# Reading a minibinder's interface with a helix-turn-helix protein

The target is an HTH cro/C1-type domain-containing protein from Pseudomonadota, or possibly one domain of it. The site spans several helices, neighboring loops and the C-terminal tail, and faces a four-helix minibinder of 78 residues.

Target sequence: MRVKQATTLRPELATESQNLGLKLARLRMARGIKQVDAALRAGLSRNTAYRLERGDPGLAFGQILRYLDAIAPGQTLLDLLSENDPALTALETRERKRRVRDMSSAELKELDF

Starting binder: MPTIEEAYQRLYDFLLKATDGDEELAKNIADAFVNDVKEGPEAALNILFYAVYESEDASDEMYREARRYYEVFKRLLQ

Co-folded model of the target and the binder:
């Protein structure tokens, strides 16, 4: 069976799908839920949860809703897209603390490769 | 300088540890990273930081190791 090129999303729509996945990942992390646990709660494999958070457009819409319900019971899609959960402020702070300086060329040569 | 193949094998082994031995996931993360380094380097670093964040044994050393892979592949592929 042949698959038509018409299944490829326009770049703008692919970006929207990726943004949705990122918002799910950020909400999950803000609530302190590991990806493996969110997957388990949602009845998904960890690989499917990873693809979902990467914005894979081939996933079923119901899987997305199930995942949202697993990480934030009672939140609507509007809540997700609005990013109004107070926990997201704490996540921003943690992300800033993980900044590291760029490695110099000399430091890269010291790596064990 | 490592070859791309040598660097990929080391990256995969690192991700296999970070994913608690999940071979399929480790491969998917490695492939996504290599693809995104060519297309969007900032997003690519986040792929590795994500994997470390999800690791049960996440540590500052693992974040530094992830950054090393990003810098190596950035140079090898660009």
């Amino acid at each position: 069976m042949r698959v038509k090129q018409a299944t490829t999303l326009r770049p703008e729509l692919a970006t929207e799908s990726q943004n949705l996945g990122l918002k799910l990942a950020r909400l999950r992390m803000a609530r302190g839920i590991k990806q493996v646990d969110a997957a388990l709660r949602a009845g998904l494999s960890r690989n499917t949860a990873y693809r979902l958070e990467r914005g894979d457009p081939g996933l079923a819409f119901g899987q997305i809703l199930r995942y949202l319900d697993a990480i934030a019971p009672g939140q609507t899609l509007l809540d997700l897209l609005s990013e109004n959960d107070p926990a997201l402020t704490a996540l921003e702070t943690r992300e800033r603390k993980r900044r590291v300086r760029d490695m110099s060329s000399a430091e890269l040569k010291e790596l064990d490769f | 300088m490592p070859t791309i193949e040598e660097a990929y094998q080391r990256l995969y082994d690192f991700l296999l540890k970070a994913t608690d031995g999940d071979e399929e996931l480790a491969k998917n993360i490695a492939d996504a990273f290599v693809n995104d380094v060519k297309e969007g380097p900032e997003a690519a670093l986040n792929i590795l930081f994500y994997a470390v964040y999800e690791s049960e044994d996440a540590s500052d050393e693992m974040y530094r190791e992830a950054r090393r892979y990003y810098e190596v592949f950035k140079r090898l592929l660009q």

All structures and binding outcomes here come from computation, and none has been measured. Each variant is built on the working design, the best so far, and compared with it. Residues belong to the binder unless marked as the target's.

## The central helices

Asp36 forms a salt bridge with target Arg54, Glu54 engages target Arg28 and Gln35, and Val72 rests on target Phe113. What happens with glutamine in place of both Asp36 and Val72, and tryptophan in place of Glu54?

Prediction: Binding is expected to be far weaker, and no reliable pose emerges. Removing two acids that face arginines is a plausible cause.

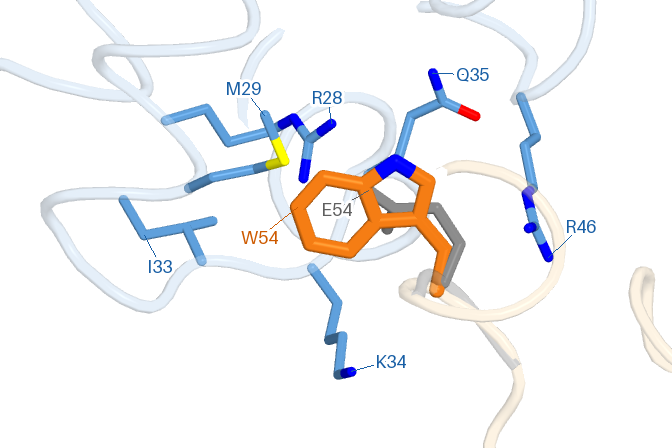
Tryptophan in place of Glu54, overlaid on the earlier pose near target Arg28 and Gln35, with the old side chain gray, the new orange and the target blue. Throughout, dashed lines are the polar contacts of just the one model drawn; the discussion ignores those that don't recur across predictions.

Asn28 hydrogen-bonds to target Asn47, Ala32 grazes target Tyr50 and Arg54, and Phe49 has no steady partner. What comes of methionine in place of Asn28, aspartate in place of Ala32 and tyrosine in place of Phe49?

Prediction: Predicted affinity increases greatly, and all three replacements are kept. Met28 lies against target Tyr50 and Arg51, Asp32 hydrogen-bonds to target Tyr50 and pairs with target Arg54, and Tyr49 brushes target Met29. Glu54 loses its bridge to target Arg28, but the added packing and charge pairing on helix 2 probably outweigh that.

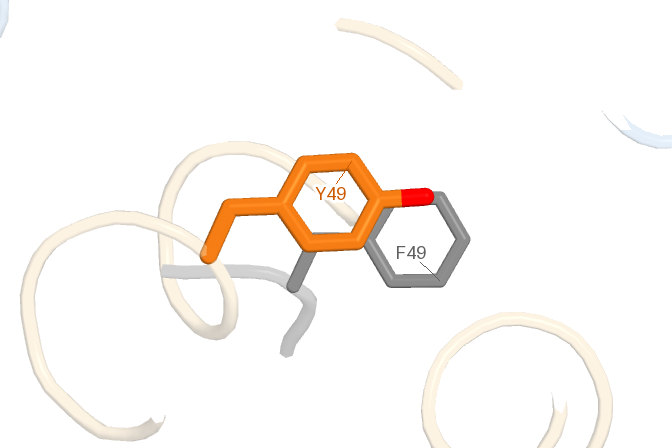
Tyrosine in place of Phe49, with no target residue near enough to draw.

Ile47 touches target Arg54, binder Tyr50 nestles against target Leu22 and Met29 while hydrogen-bonding to target Arg26 and Glu95, and Arg68 meets target Met103 and Leu111. How do phenylalanine in place of Ile47, tryptophan in place of Tyr50 and tyrosine in place of Arg68 fare?

Prediction: The variant scores below the working design. Phe47 loses contact, and Trp50 lies instead against target Gln35 and Tyr50. Giving up the tyrosine's niche likely costs more than Tyr68 gains on the target's tail.

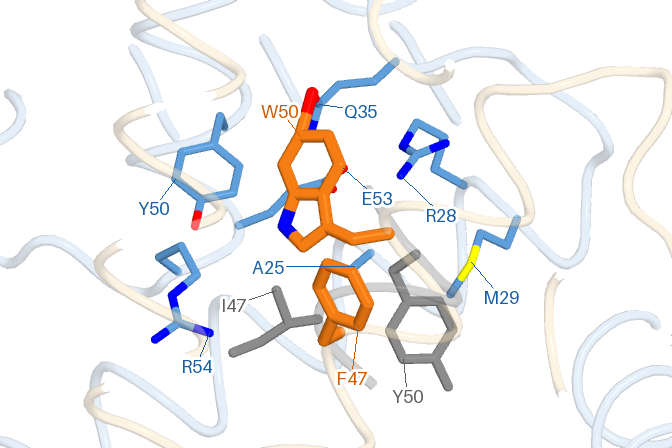
Tryptophan in place of Tyr50 and phenylalanine in place of Ile47, with target Met29, Gln35, Tyr50 and Arg54.

Loop residue Asp22 has no steady partner, Asp36 pairs with target Arg54, and Glu54 now pairs with target Arg46. What about asparagine in place of Asp22, glutamate in place of Asp36 and aspartate in place of Glu54?

Prediction: Predicted binding is stronger, and this becomes the working design. Asn22 and Glu24 gain hydrogen bonds to target Asn47, Glu36 keeps the bridge to target Arg54, and Asp54 pairs with target Arg28. The benefit may come from enclosing target Asn47 while preserving both salt-bridging acids.

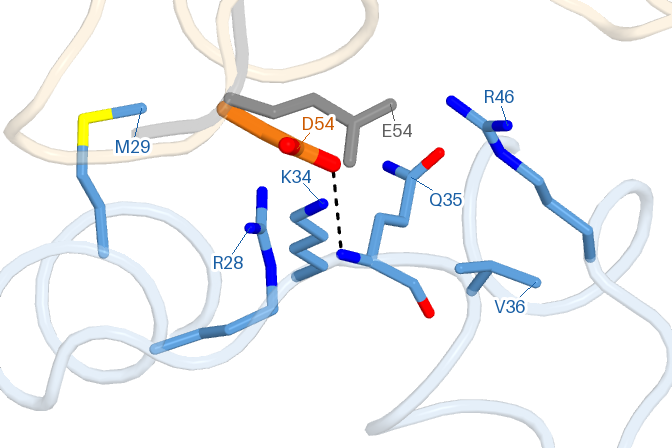
Aspartate in place of Glu54, with target Arg28, Lys34, Gln35 and Arg46.

Leu25 lies across target Arg46, Asn47 and Tyr50, while Asp32 and Asp54 pair with target Arg54 and Arg28, respectively. What follows from arginine in place of Leu25, glutamate in place of Asp32 and serine in place of Asp54?

Prediction: The variant is predicted to bind far worse and cannot be placed with confidence. Adding a positive charge and removing an acid probably suits this arginine-rich surface poorly.

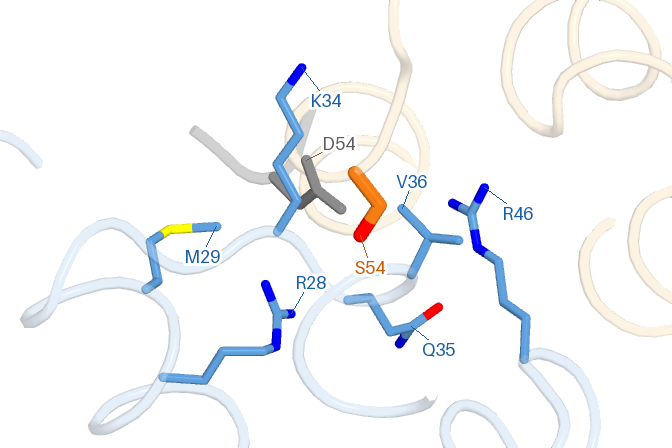
Serine in place of Asp54, overlaid on the earlier pose near target Arg28 and Gln35.

Met28 covers target Asn47, Tyr50 and Arg51, Ala51 meets target Arg46 and Tyr50, and Arg68 touches target Leu111. What is the effect of alanine in place of Met28, valine in place of Ala51 and lysine in place of Arg68?

Prediction: The set is predicted to be harmful. Val51 keeps the same partners and Lys68 adds target Phe113, but Ala28 only skims target Tyr50. Lost methionine packing is the likeliest explanation.

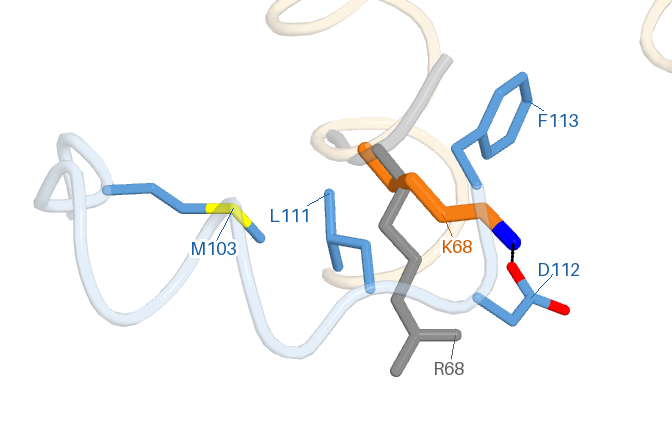
Lysine in place of Arg68, with target Leu111 and Phe113.

Ala7 grazes target Phe113, Ile47 rests on target Arg54, and Ala51 sits against target Tyr50. How does the design respond to tyrosine in place of both Ala7 and Ala51, and leucine in place of Ile47?

Prediction: Predicted affinity decreases. Yet Tyr7 and Tyr51 hydrogen-bond to the backbones of target Phe113 and Glu53, respectively, and Leu47 adds target Tyr50. Arg10 and Tyr49 each lose a partner, but the contacts do not clearly explain the result.

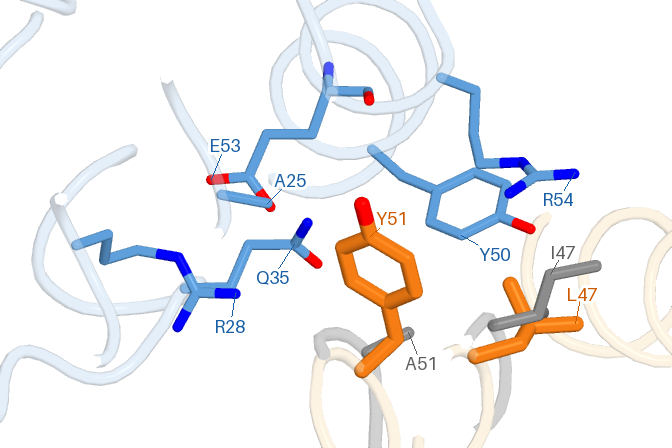
Tyrosine in place of Ala51 and leucine in place of Ile47, with target Tyr50, Glu53 and Arg54.

Ile47 touches target Arg54, Asp54 engages target Arg28, Lys34 and Gln35, and Tyr63 hydrogen-bonds to the backbone of target Arg98. What do leucine in place of Ile47, methionine in place of Asp54 and phenylalanine in place of Tyr63 bring?

Prediction: Predicted binding is weaker. Leu47 again adds target Tyr50, but Met54 finds no lasting partner and Phe63 lacks the hydrogen-bonding hydroxyl. The missing polar contacts probably account for the decline.

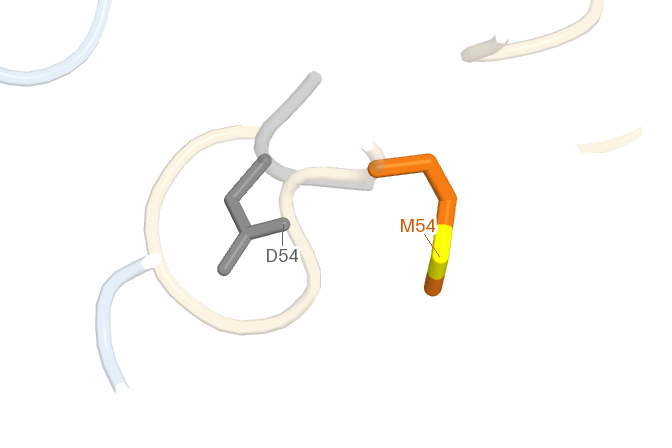
Methionine in place of Asp54, with the old binder overlaid on the new pose and no target residue near enough to draw.

Arg10 holds target Phe113, Asp32 links target Tyr50 and Arg54, and Glu71 touches target Leu108 near the like-charged target Asp102. What results from tyrosine in place of Arg10, serine in place of Asp32 and proline in place of Glu71?

Prediction: This variant scores far below the working design. The pose shifts, and none of the new residues keeps steady contact. Losing Asp32's salt bridge may matter, and proline may also distort helix 4.

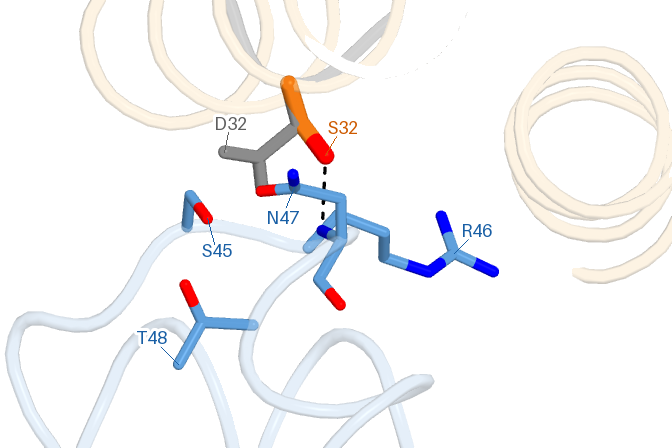
Serine in place of Asp32, with the old binder overlaid on the new pose near target Arg46 and Asn47.

Met28 spans target Asn47, Tyr50 and Arg51, Ala51 abuts target Tyr50, and Lys74 pairs with target Asp102. What happens with isoleucine in place of Met28, tyrosine in place of Ala51 and methionine in place of Lys74?

Prediction: Predicted affinity decreases sharply. Ile28 retains only target Tyr50, and Met74 loses the salt bridge. Both losses may contribute, and Tyr51's broad contacts, including target Glu53 and Arg54, apparently cannot compensate.

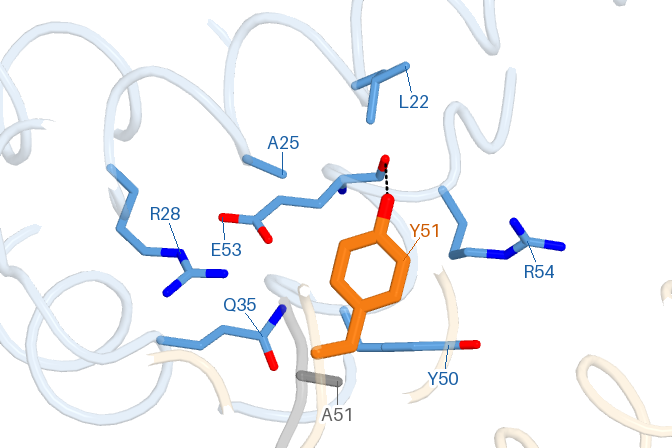
Tyrosine in place of Ala51, with target Ala25, Tyr50, Glu53 and Arg54.

## The target's C-terminal region and the face around its Arg54

Phe33 and Glu39 on helix 2 and Asp60 on helix 4 all lack steady target contacts. What comes of valine in place of Phe33, arginine in place of Glu39 and glutamate in place of Asp60?

Prediction: The set is predicted to be helpful and is carried forward. In a shifted pose, Glu60 bridges target Arg98 and Arg101, while Asn46 and Tyr49 hydrogen-bond to target Arg99 and Asp102, respectively. Arg39 brushes target Gln18, and Val33 has no partner. Glutamate's longer reach is a plausible reason, though its effect is not isolated.

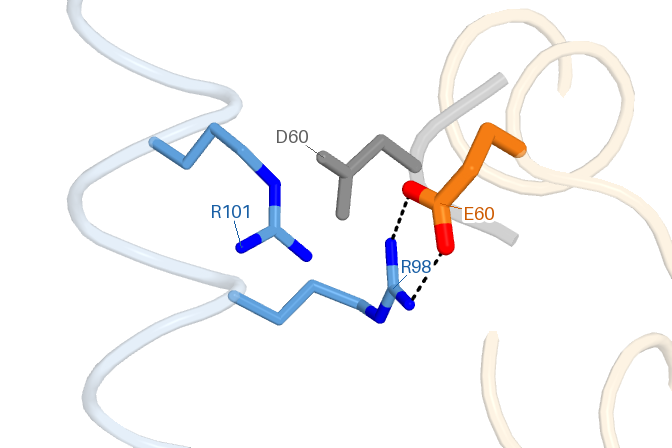
Glutamate in place of Asp60, with target Arg98 and Arg101.

Thr19 grazes target Arg46, Glu36 pairs with target Arg54, and Glu60 with target Arg98 and Arg101. How do tryptophan in place of Thr19 and glutamine in place of both Glu36 and Glu60 fare?

Prediction: Predicted binding is much weaker. Trp19 leans on target Arg46, but Gln36 hardly reaches target Arg54 and Gln60 disengages. Glutamine is about glutamate's size but neutral, which suggests that charge matters here.

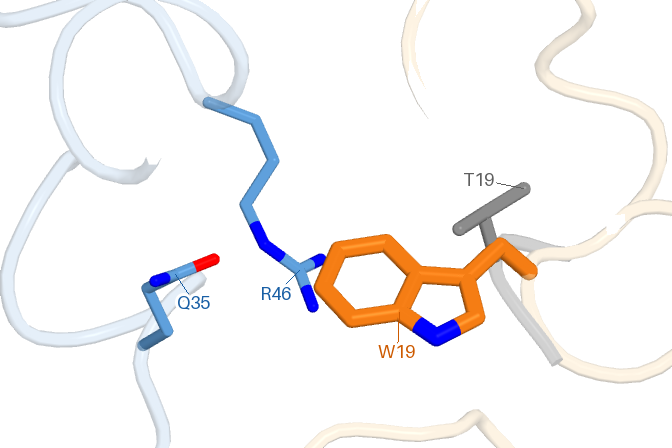
Tryptophan in place of Thr19, with target Gln35 and Arg46.

Pro2 rests on target Phe113, Asp32 bonds with target Tyr50 and Arg54, and Leu45 skims target Arg99. What about phenylalanine in place of Pro2 and tyrosine in place of both Asp32 and Leu45?

Prediction: The variant is predicted to bind far worse. Phe2 keeps its partner and Tyr45 engages target Arg98 and Arg99. Tyr32 merely lies against target Arg54, which also loses its bridge to Glu36. Depriving that arginine of both acids is the likely cost.

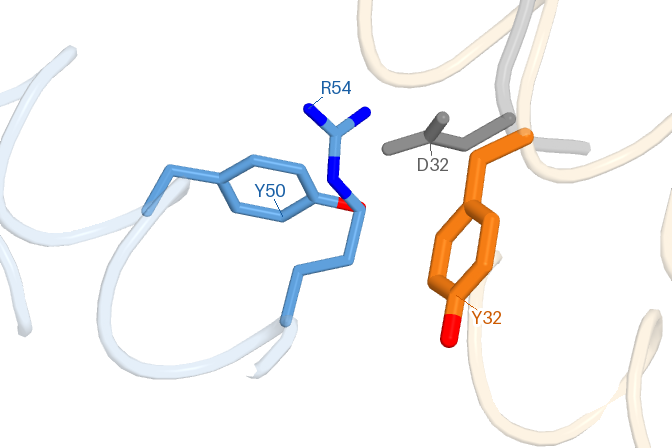
Tyrosine in place of Asp32, with target Tyr50 and Arg54.

## The patches around target Asn47 and Met29

Arg10 touches target Phe113, Leu25 covers target Arg46, Asn47 and Tyr50, and Arg67 meets target Asp102 and Met103. What follows from glutamine in place of Arg10, arginine in place of Leu25 and lysine in place of Arg67?

Prediction: Together they are predicted to be harmful. Lys67 pairs with target Glu107, and Arg25 hydrogen-bonds to target Asn47 but sits close to target Arg46. Repulsion there may be responsible, along with Gln10, Pro2 and Tyr69 parting from target Phe113.

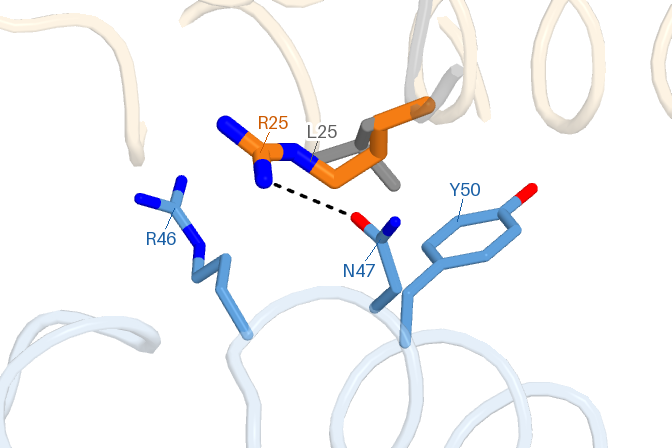
Arginine in place of Leu25, with target Arg46, Asn47 and Tyr50.

Ala7 and Asp20 lightly touch target Phe113 and Arg46, respectively, while binder Tyr50 hydrogen-bonds to target Arg26 and Glu95. What is the effect of aspartate in place of Ala7, alanine in place of Asp20 and phenylalanine in place of Tyr50?

Prediction: The variant scores below the working design. The pose shifts, and Asp7 and Ala20 have no steady partners. Phe50 still fits against target Leu22 and Met29 but makes neither hydrogen bond, suggesting that the hydroxyl contributes.

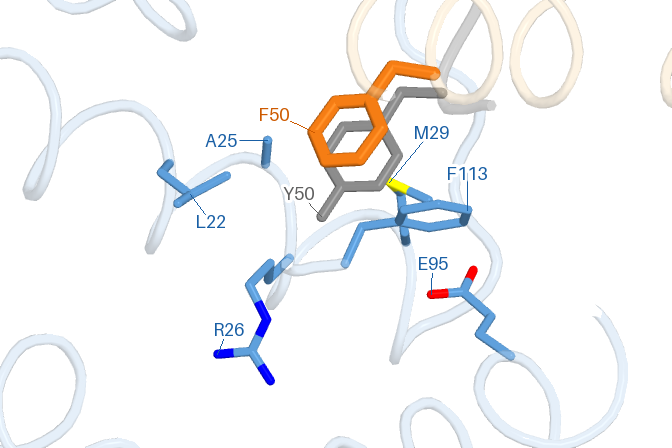
Phenylalanine in place of binder Tyr50, with target Leu22, Arg26, Met29 and Glu95.

Glu24 hydrogen-bonds to target Asn47, Leu25 spans target Arg46, Asn47 and Tyr50, and Glu71 brushes target Leu111. What results from alanine in place of Glu24, arginine in place of Leu25 and lysine in place of Glu71?

Prediction: Predicted affinity decreases greatly. Lys71 reaches target Met103, but Arg25 again faces target Arg46, and positions 22 and 24 lose their hydrogen bonds to target Asn47. Repulsion and lost bonds probably add up.

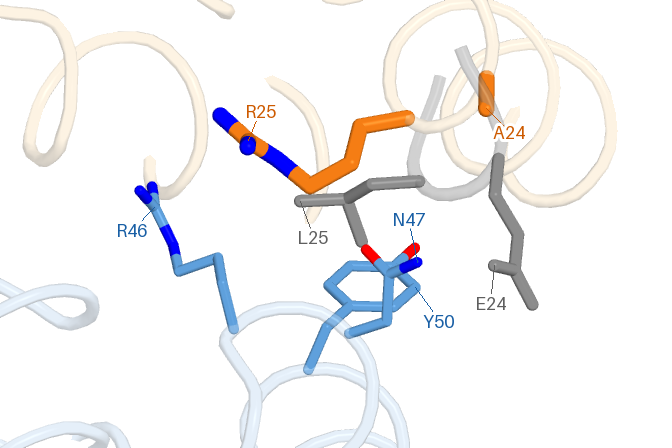
Arginine in place of Leu25 and alanine in place of Glu24, with target Arg46, Asn47 and Tyr50.

## Arginines across the site

Ile29 touches target Tyr50, Tyr49 engages target Arg98, Arg99 and Asp102, and Tyr63 leans on target Arg98. What do lysine in place of Ile29, aspartate in place of Tyr49 and arginine in place of Tyr63 bring?

Prediction: Predicted binding is weaker. In a shifted pose, Lys29 keeps its partner, Asp49 disengages, and Arg63 puts positive charge beside target Arg98, which loses its bridge to Glu60. That target arginine seems better served by the two aromatic rings.

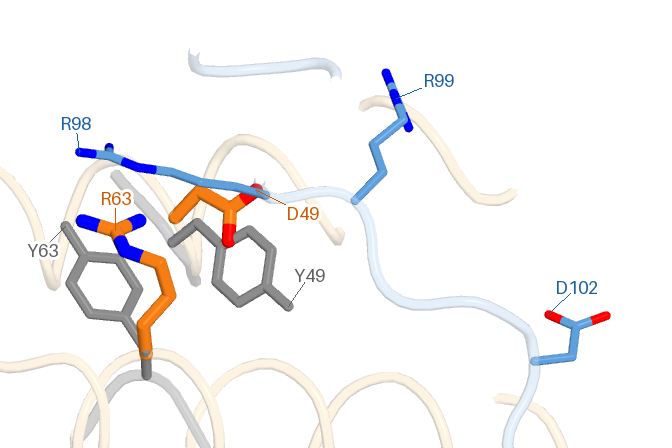
Aspartate in place of Tyr49 and arginine in place of Tyr63, with target Arg98, Arg99 and Asp102.

Asp32 links target Tyr50 and Arg54, Arg39 grazes target Gln18, and Tyr49 lies along target Arg98 and Arg99. How does the design respond to glutamate in place of Asp32, tyrosine in place of Arg39 and aspartate in place of Tyr49?

Prediction: It is predicted to bind worse. Glu32 preserves the aspartate's contacts, Tyr39 has none, and Asp49 pairs with target Arg99. That new bridge probably fails to offset losing Tyr49's contacts and Glu60's bridges to target Arg98 and Arg101.

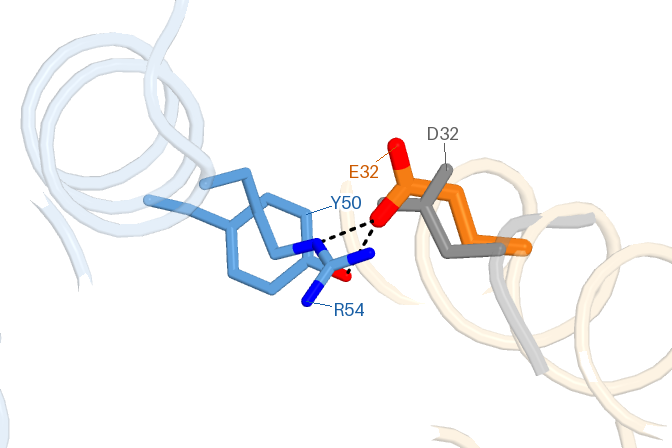
Glutamate in place of Asp32, with target Tyr50 and Arg54.

Asn22 hydrogen-bonds to target Asn47, Met28 covers target Asn47, Tyr50 and Arg51, and Asp54 engages target Arg28 and Gln35. What happens with aspartate in place of Asn22, asparagine in place of Met28 and glutamate in place of Asp54?

Prediction: Restoring these starting residues is predicted to be harmful. Glu54 keeps the same contacts, so the likelier causes are Asp22's lost hydrogen bond and Asn28 trading broad packing for a bond to target Asn47.

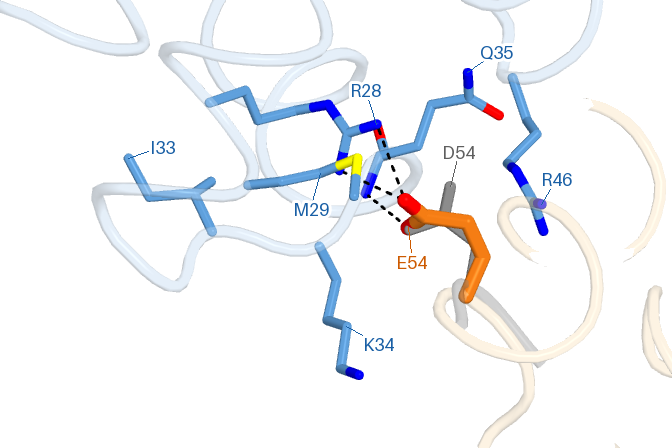
Glutamate in place of Asp54, with target Arg28 and Gln35.

## The whole interface

The best design carries Asn22, Met28, Asp32, Val33, Glu36, Arg39, Tyr49, Asp54 and Glu60. It is predicted to bind far better than the starting binder, with a confidently modelled interface.

Final sequence: MPTIEEAYQRLYDFLLKATDGNEELAKMIADDVVNEVKRGPEAALNILYYAVYDSEDASEEMYREARRYYEVFKRLLQ

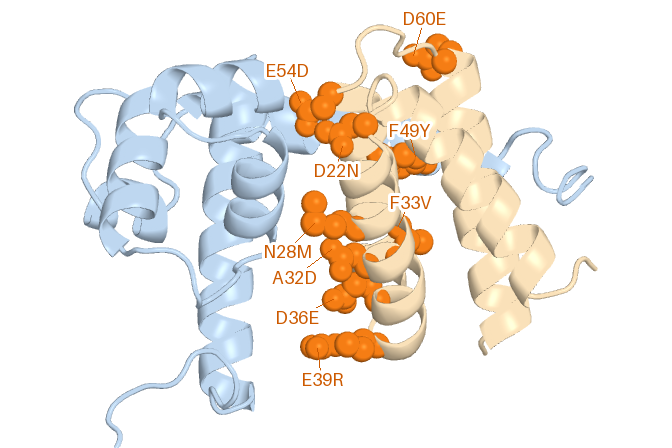
The final complex, with the target pale blue, the binder pale orange and side chains that differ from the start as orange spheres.

Because replacements come in groups, each position's role is an inference. The predictions favor acids facing the target's arginines: Asp32 and Glu36 at target Arg54, Asp54 at target Arg28, and Glu60 at target Arg98 and Arg101. They also favor nonpolar Leu25 and Met28 against target Tyr50, with Asn22 and Glu24 hydrogen-bonding to target Asn47. Tyrosines suit binder positions 49, 50 and 63, where the rings pack against the target and the first two also form hydrogen bonds.

The predictions disfavor neutralizing those acids, shortening or branching Met28, and placing arginine at 25 or 63 beside a target arginine. Variants with larger aromatics at binder positions 32, 50 or 51 also score lower, even where the new ring adds contacts.